Mutations of an antibody Fv directed at the sulfur carrier protein ThiS

The starting design was an antibody Fv modelled against the sulfur carrier protein ThiS from Natrialbaceae. All structures and outcomes described here are model predictions, and none was tested by experiment.

Target sequence: MQVTCELYGPLREAAGGKSHDREVDADATVGDVFKSLADESPELEQLLFDDDGFSESVTVMQNGRNVVFEDGPETPVADGDVLAASPPAEGG

Starting design: VH: QITLKESGPTLVKPTQTLTLTCTVSGFSLSEYQVNWIRQPPGKALEWLGVINTKGGTHYNAAFMSRLTITKDNSKNQVVLTMNNMDPVDTATYYCARNGAPGEPGAMDYWGQGTLVTVSS VL: DIQMTQSPSSLSASVGDRVTITCKASQDVSIDVAWYQQKPGKAPKLLIYDASSRFTGVPDRFSGSGYGTDFTFTISSLQPEDIATYFCQQLHYAPATFGQGTKLEIK

The two are predicted to dock like this:
């Protein structure tokens, strides 16, 4: 299945662009998709992840919904999903 | 049909640990996330944290050093534990669920709340 | 954390009046704003989600609008049973922060 990843700010620069289309397995999660992007960029991996999952310094969205209010990195993806990662809100 | 109900002590002493149980009915904890929220008397609602369908948690940083949320899907229970209670933690405590994917992206059903007083 | 600044903090209106309450977010929260009604001694009830969508069973006199940082909640014709405190909430960022509330009374 195919998903689109949109990256913003420093994440966009680390990834080499804003929009990245990914072909993923039927059982892939949001975490799996961003990990596959990060495999090609050590800087992106450092920005996106810490030891416990997504870094508290990033906000990760699935179809405009913050994955904190879903299943976090373990949120299942569906065909045609738009995933986004951006810098944190102010004060964070 | 969809219900959440908070239960636990209504009075705790400063420094004690609060444990509250949210019992749910009409939906599965394997399909819906549950939040804990509190409201000090006369003040704004404060989001404490959420437990997701896989048991993963996210806490409000202001409380995360003393806050634990756990659940037992088979018992339909979500448990809030908050250590080192202080009189400023006096509040009505609510559990509320999030809508699932394709449902309202909001806290669509709330429990009735339970008032917890922290006093000597 | 995102601050939700709600105005006014209290208001008094007559039955049949149009009532407007606003929330300002400290930064862009897209359409991820909900509005709740809380009657004395009761839990909040969801009225509006995604800035403008009415929750199931909510009368059509309740509406919302907004995008980004400026959000408006309106009761088109106030009814006696609408005595309550009303809260906005953003759900774009964690923690999911609430406005301080607007206490609505009938004259």
């Amino acid at each position: 299945m195919q998903v689109t990843c949109e990256l913003y700010g420093p994440l966009r620069e680390a990834a080499g662009g804003k929009s990245h289309d990914r072909e993923v397995d039927a059982d892939a999660t949001v975490g799996d998709v961003f990990k596959s992007l990060a495999d090609e960029s050590p800087e992106l991996e450092q920005l996106l992840f810490d030891d416990d999952g997504f870094s508290e310094s990033v906000t990760v969205m699935q179809n405009g919904r913050n994955v904190v209010f879903e299943d976090g990195p373990e949120t299942p993806v569906a065909d045609g999903d738009v995933l986004a990662a951006s810098p944190p809100a102010e004060g964070g | 049909q969809i219900t959440l109900k908070e239960s636990g002590p209504t009075l705790v002493k400063p420094t004690q640990t609060l444990t509250l149980t949210c019992t749910v009915s009409g939906f599965s904890l394997s399909e819906y996330q549950v939040n804990w929220i509190r409201q000090p008397p006369g003040k704004a609602l404060e989001w404490l944290g959420v437990i997701n369908t896989k048991g993963g948690t996210h806490y409000n940083a202001a409380f995360m050093s003393r806050l634990t949320i756990t659940k037992d899907n088979s018992k339909n229970q979500v448990v809030l534990t908050m250590n080192n209670m202080d009189p400023v933690d006096t509040a009505t405590y609510y559990c509320a669920r999030n809508g699932a994917p394709g449902e309202p992206g909001a806290m669509d059903y709330w429990g009735q709340g339970t008032l917890v007083t922290v006093s000597s | 954390d995102i601050q939700m600044t709600q105005s006014p903090s209290s208001l008094s209106a007559s039955v049949g009046d149009r009532v407007t309450i606003t929330c300002k977010a400290s930064q862009d929260v897209s359409i991820d704003v909900a509005w709740y009604q809380q009657k004395p001694g009761k839990a909040p009830k969801l009225l509006i989600y995604d800035a403008s969508s009415r929750f199931t069973g909510v009368p059509d006199r309740f509406s919302g609008s907004g995008y980004g940082t400026d959000f408006t909640f309106t009761i088109s014709s106030l009814q006696p049973e609408d005595i309550a405190t009303y809260f906005c909430q953003q759900l774009h960022y964690a923690p999911a922060t609430f406005g301080q509330g607007t206490k609505l009374e009938i004259k």

Residues are numbered sequentially along each chain, and those of the antibody are marked VH or VL. The Fv sat mainly on the target loop running from Asn63 to Glu74. Target Val68 lay against VH His58 and VL Ala94, and target Phe69 against VH Gln33, VH Trp47 and VL Ala96. VH Asn52, Thr53 and Lys54 gathered around target Asp71, while VL His92 and Tyr93 reached the target's strand residues Met61 and Thr59, respectively.

1. Mutating VH lysine 54 to asparagine was predicted to be, in a word, neutral. In CDR-H2, the lysine had rested against target Asp71 and Glu74, whereas the asparagine met only Glu74. New contacts from VH Gln33 and Trp47 may have offset the loss. The starting design remained the current lead.

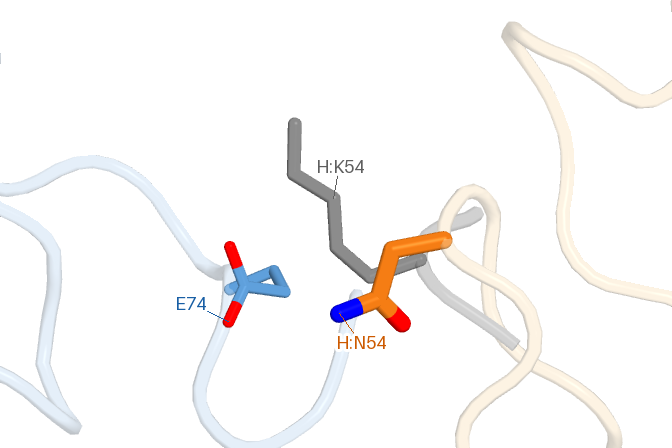
VH lysine 54 to asparagine beside target Glu74, with the earlier binder laid onto the new pose, the old side chain in gray, the new in orange and the target in blue. Throughout, dashed lines are the polar contacts of just the one model drawn; the text follows the consensus of the predictions, so the two can differ.

2. The VL alanine 94 to isoleucine variant was predicted to be a far worse binder than the current lead. The alanine, in CDR-L3, had lain against target Val68, and the variant could not be placed reliably on the target. A branched side chain probably needed more room than this site offered.

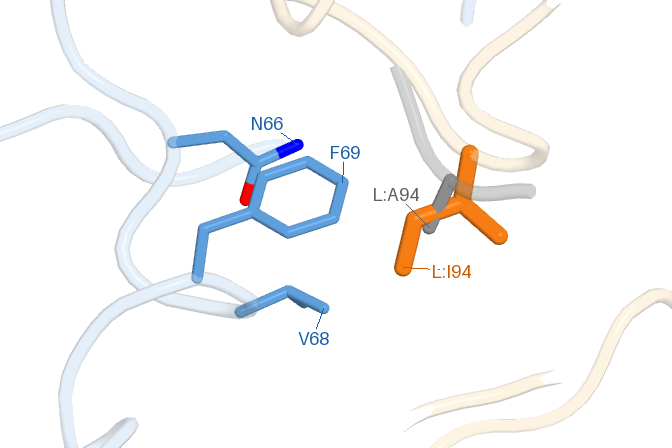
VL alanine 94 to isoleucine, with target Asn66, Val68 and Phe69.

3. As a result of mutating VL histidine 92 to phenylalanine, predicted affinity was neither gained nor lost. Both rings lay against target Met61, and the backbone hydrogen bond to target Asn66 persisted, suggesting that the histidine's polar atoms were dispensable. The mutation was not carried forward.

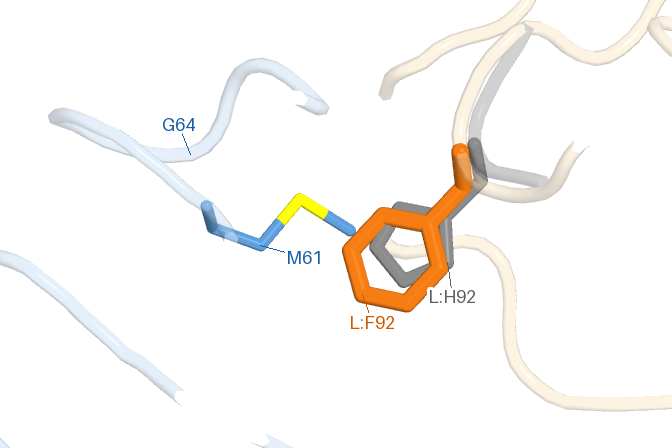
VL histidine 92 to phenylalanine, with target Met61 and Gly64.

4. The computed effect on binding of VH glycine 99 to arginine, together with VL alanine 94 to arginine, was strongly negative. The glycine, in CDR-H3, had made no consistent target contact, and the alanine had touched target Val68. No dependable pose emerged. Crowding at VL position 94 would agree with trial 2, although neither arginine was tested alone.

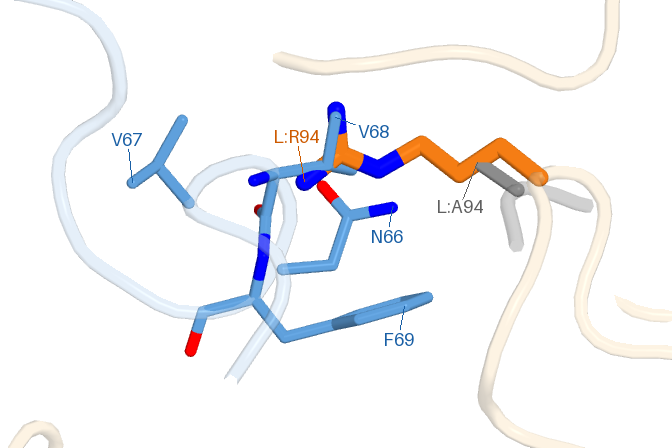
VL alanine 94 to arginine, laid onto the earlier design's pose, with target Asn66, Val67, Val68 and Phe69.

5. For VH valine 50 to aspartate combined with VH glycine 99 to glutamate, the predicted binding outlook was much poorer. The valine had only grazed target Val68, the glycine had no steady partner, and the variant's placement was uncertain. Two added carboxylates may have been ill suited to a loop that was both hydrophobic and acidic, but their effects could not be separated.

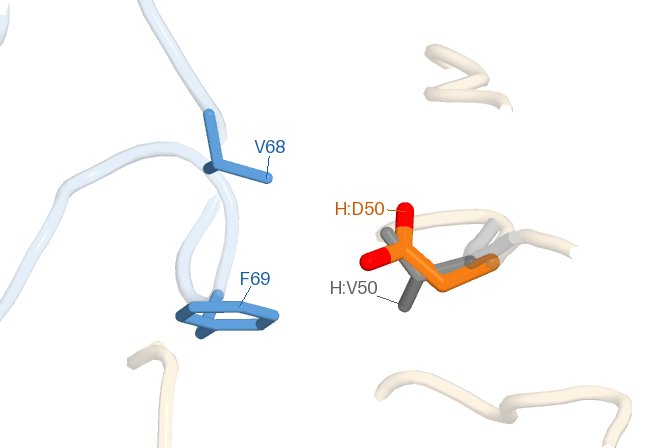
VH valine 50 to aspartate, laid onto the earlier design's pose, with target Val68 and Phe69.

6. There was reason to expect that VH lysine 54 to tyrosine made binding far weaker. The tyrosine touched target Asp71 and Glu74 just as the lysine had, so the contacts did not explain the result. Loss of charge alone was an unlikely cause, since asparagine had been tolerated. The bulky ring may have suited this acidic surface poorly.

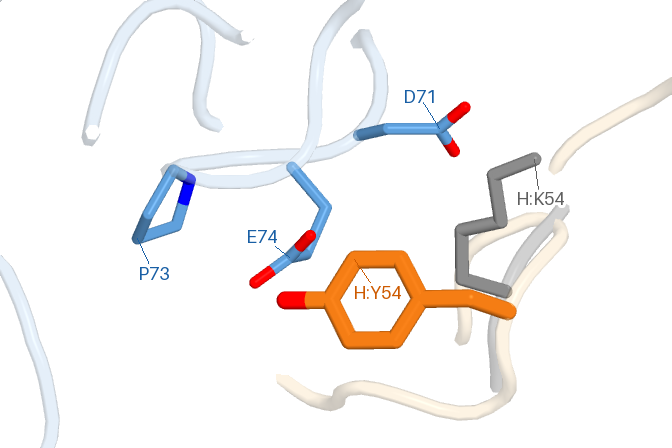
VH lysine 54 to tyrosine, with target Asp71, Pro73 and Glu74.

7. The prediction for VH histidine 58 to arginine was, in short, much worse. The histidine, in CDR-H2, had flanked target Val68, and the arginine variant found no convincing pose. A long, charged side chain was presumably a poor substitute for a compact ring beside a hydrophobic residue, even on an acidic target.

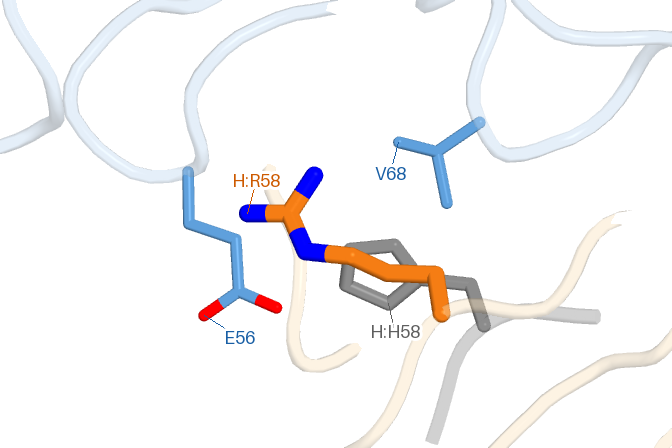
VH histidine 58 to arginine, with target Glu56 and Val68.

8. The VL alanine 96 to methionine variant was modelled as a far poorer binder than the current lead. The alanine's methyl group had met target Phe69, and with methionine the complex was no longer well defined. Although methionine often pairs well with aromatic rings, here it probably took up space that the phenylalanine needed.

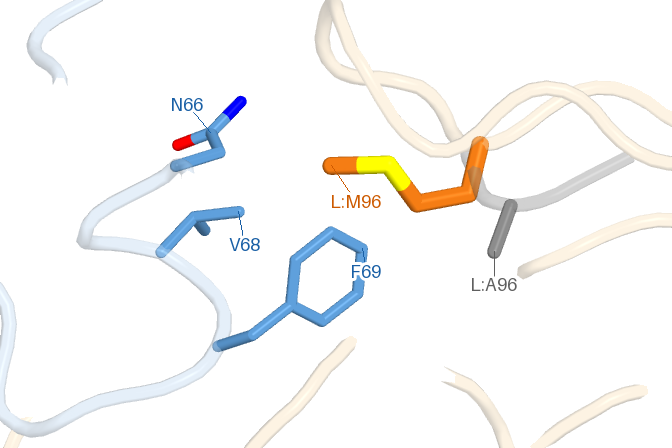
VL alanine 96 to methionine, with target Asn66, Val68 and Phe69.

9. On mutating VH asparagine 52 to lysine, much of the predicted affinity was lost. The asparagine had sat against target Asp71, where a lysine might have formed a salt bridge, yet no reliable pose resulted. A nearby opposite charge was apparently insufficient, perhaps because the lysine could not adopt a suitable geometry.

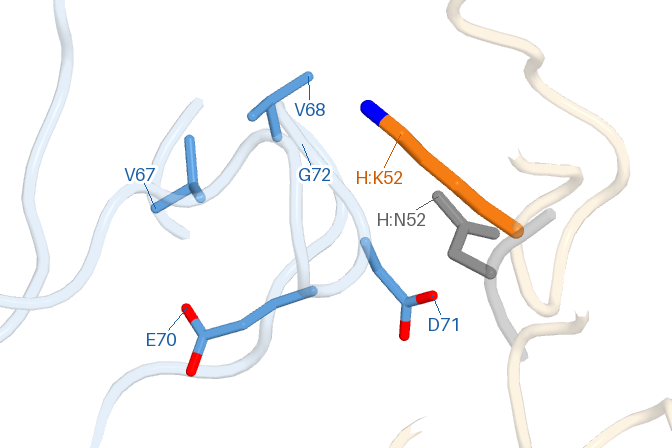
VH asparagine 52 to lysine, with target Val68, Glu70, Asp71 and their neighbours.

10. The modelled effect of VL tyrosine 93 to proline on binding was sharply negative. The tyrosine had spanned target Thr59 and Ala89, and the variant could not be positioned with confidence. Proline removed the aromatic surface and may also have distorted CDR-L3 between two other contacting residues.

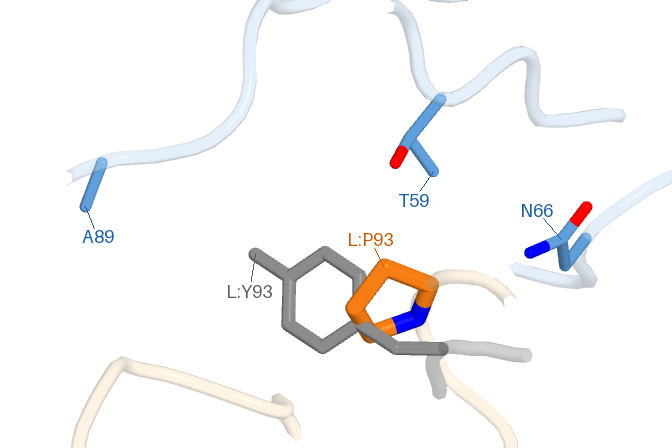
VL tyrosine 93 to proline, with target Thr59, Asn66 and Ala89.

11. For VL tyrosine 93 to isoleucine, the computed binding outlook was very unfavorable. No trustworthy pose showed whether the contacts with target Thr59 and Ala89 survived. Because isoleucine is hydrophobic and lacks proline's backbone constraint, the two trials together suggested that the tyrosine's reach or flat ring mattered.

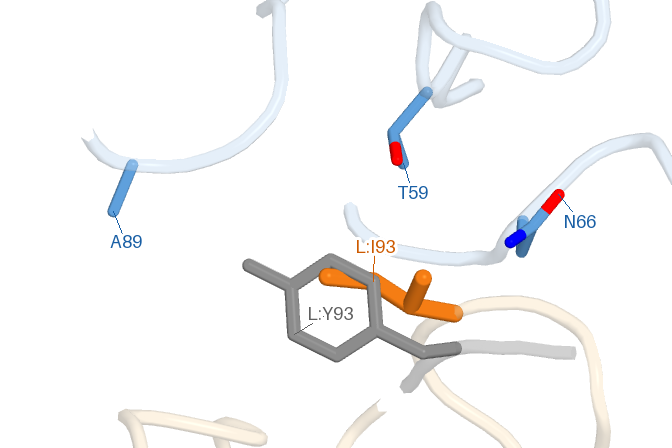
VL tyrosine 93 to isoleucine, with target Thr59, Asn66 and Ala89.

12. There was reason to expect that VH glutamine 33 to arginine made binding stronger. This CDR-H1 residue kept its contact with target Glu70 and its hydrogen bond to that residue's backbone, while giving up contact with target Phe69 and gaining a salt bridge to target Asp71. The charge pairing plausibly helped, though VH Met64 also came to touch target Glu56. This variant became the current lead.

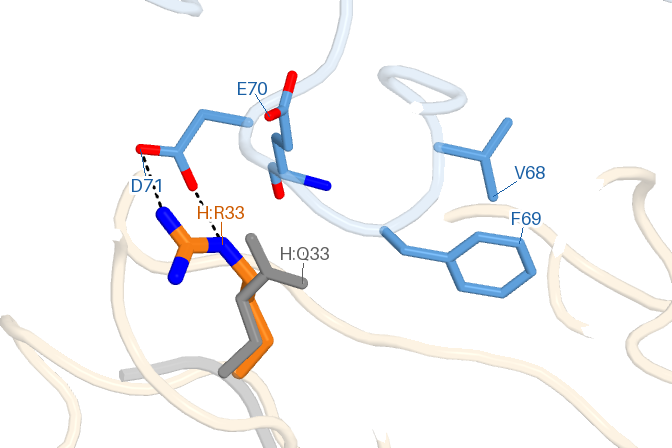
VH glutamine 33 to arginine, with target Val68, Phe69, Glu70 and Asp71.

13. Pairing VH threonine 53 to glutamine with VL tyrosine 93 to lysine was predicted to be, put briefly, far worse. The threonine had hydrogen-bonded to target Asp71 through both backbone and side chain, and the variant had no credible pose. Given trials 10 and 11, losing the tyrosine beside target Thr59 could have sufficed, so the threonine's contribution remained unresolved.

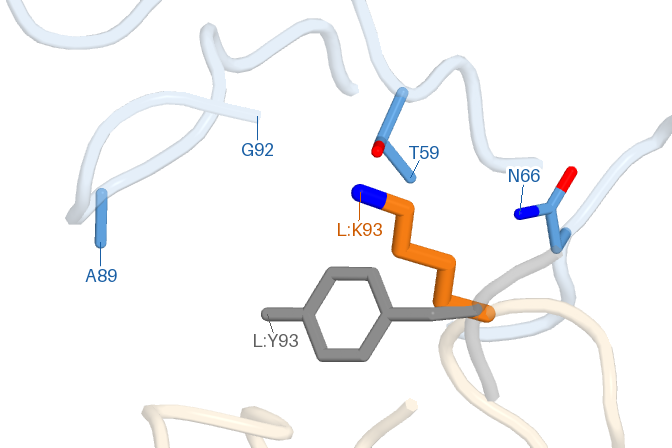
VL tyrosine 93 to lysine, with target Thr59, Asn66, Ala89 and Gly92.

14. The VL alanine 94 to leucine variant was computed to bind far less well than the current lead. Its placement was uncertain, as with isoleucine and with the pair that included arginine. Moving the branch point outward did not help, which supported the inference that the space beside target Val68 admitted only a small residue.

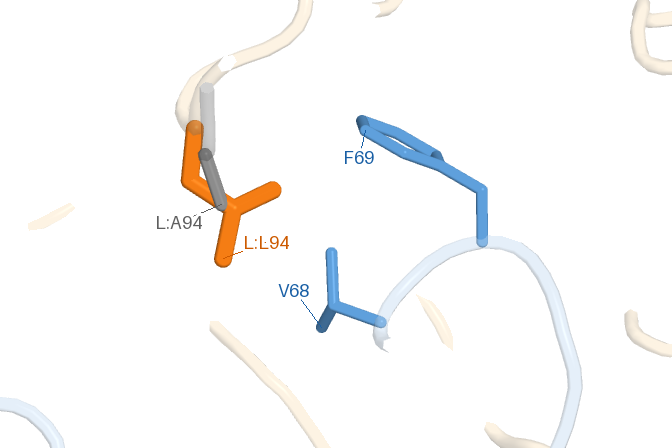
VL alanine 94 to leucine, with target Val68 and Phe69.

15. As a result of VH asparagine 52 to isoleucine, predicted affinity fell steeply. In the current lead, the asparagine both touched target Asp71 and hydrogen-bonded to its backbone. The variant gave no dependable pose, possibly because an isoleucine side chain can offer no hydrogen bond to the backbone of this loop.

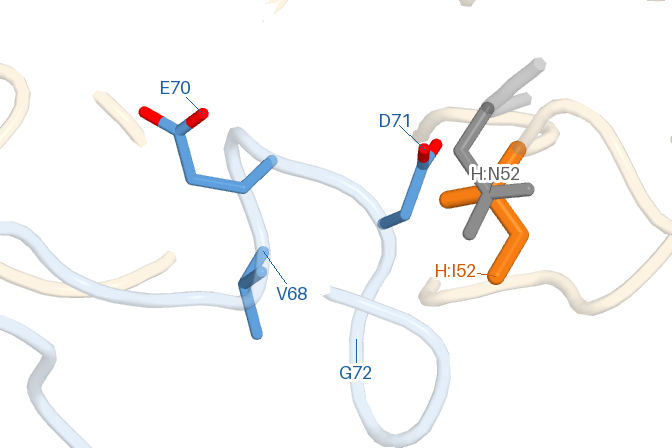
VH asparagine 52 to isoleucine, with target Val68, Glu70, Asp71 and Gly72.

16. The predicted effect of VL aspartate 32 to arginine on binding was positive. Local charge did not explain this, since a salt bridge from CDR-L1 to target Arg65 gave way to two positive charges close together. However, the backbones of VH Gly99 and Glu103 gained hydrogen bonds to target Arg65, which may have been freed to engage CDR-H3. The VH Met64 contact with target Glu56 disappeared. The mutation joined VH Arg33 in the current lead.

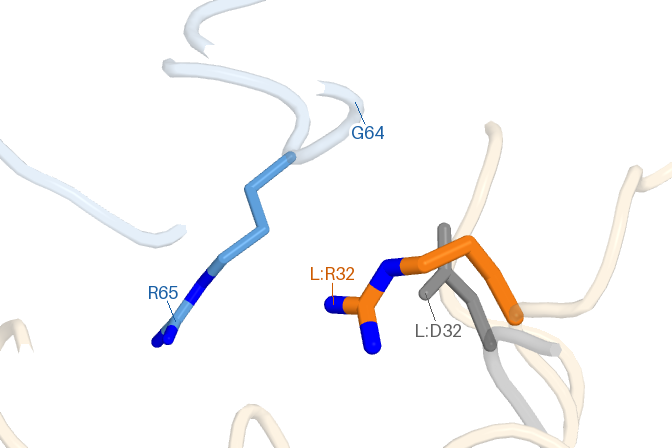
VL aspartate 32 to arginine, with target Gly64 and Arg65.

17. For VH asparagine 52 to tryptophan with VH glycine 105 to phenylalanine, the modelled binding outlook was favorable. The tryptophan hydrogen-bonded to the target backbone at Val68 instead of Asp71, and covered target Val68, Asp71, Gly72 and Pro73. In CDR-H3, where the glycine had scarcely reached target Arg65, the phenylalanine lay against both it and target Phe69. VH Trp47 gained contact with target Val68, and VL Leu91 and Ala94 with target Phe69, although the hydrogen bonds acquired in trial 16 were lost. Fuller burial of the loop probably accounted for the gain, but neither mutation could be credited alone. Both entered the current lead.

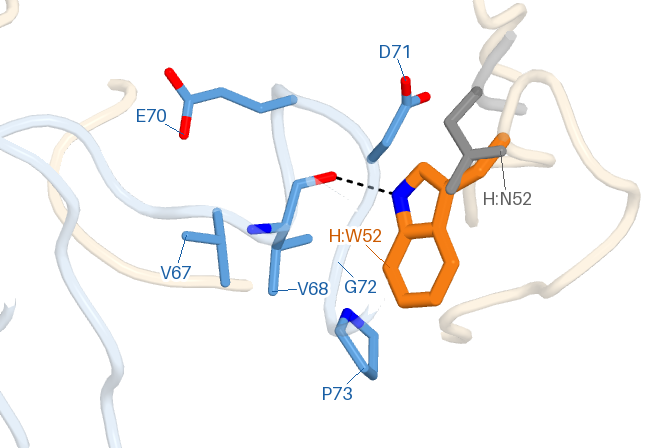
VH asparagine 52 to tryptophan, with target Val68, Asp71, Gly72, Pro73 and their neighbours.

18. There was reason to expect that reverting VH arginine 33 to glutamine made binding neither stronger nor weaker. The salt bridge to target Asp71 was lost, while the contact with target Glu70 and the hydrogen bond to its backbone remained. The bridge may have mattered less in this more extensively packed interface than in trial 12. The current lead kept its arginine.

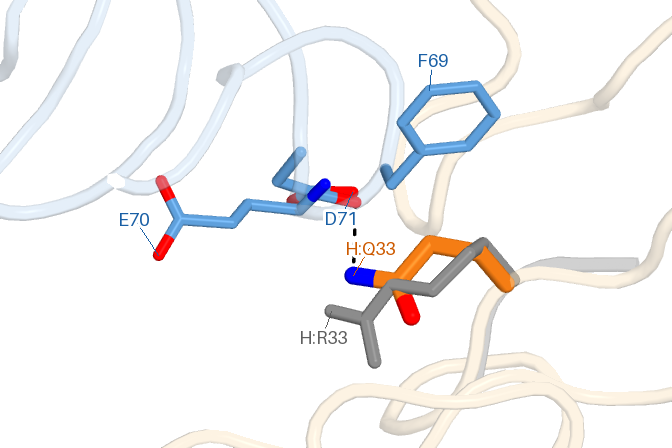
VH arginine 33 to glutamine, with target Phe69, Glu70 and Asp71.

The best design overall was that of trial 17, carrying VH Arg33, Trp52 and Phe105 and VL Arg32. It was predicted to bind far better than the starting design, and its interface was modelled with confidence.

Final design: VH: QITLKESGPTLVKPTQTLTLTCTVSGFSLSEYRVNWIRQPPGKALEWLGVIWTKGGTHYNAAFMSRLTITKDNSKNQVVLTMNNMDPVDTATYYCARNGAPGEPFAMDYWGQGTLVTVSS VL: DIQMTQSPSSLSASVGDRVTITCKASQDVSIRVAWYQQKPGKAPKLLIYDASSRFTGVPDRFSGSGYGTDFTFTISSLQPEDIATYFCQQLHYAPATFGQGTKLEIK

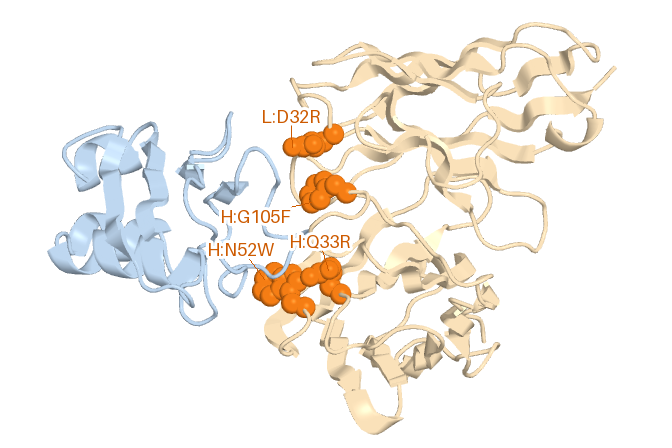
The final complex, with the target in pale blue, the binder in pale orange and the side chains that differ from the start as orange spheres.

The predictions favored a binder that enclosed target Val68 and Phe69 with rings at VH positions 47, 52, 58 and 105, while keeping alanines at VL positions 94 and 96. VH Trp52 and Phe105 were supported only as a pair. Along the acidic end of the loop, the favored designs offered hydrogen bonds, from VH Thr53 to target Asp71 and from VH position 33 to the backbone of target Glu70. Arginine at that position helped initially, though glutamine served about as well in the final setting. In VL, the predictions favored tyrosine at position 93, either histidine or phenylalanine at 92, and arginine over aspartate at 32.

They disfavored larger residues at VL positions 94 and 96, replacement of VL Tyr93, lysine or isoleucine at VH position 52, tyrosine at VH position 54, arginine at VH position 58, and paired acidic residues at VH positions 50 and 99. Although the target was acidic, added positive charge improved predicted binding only at particular sites, and fit around the loop appeared to be the better guide.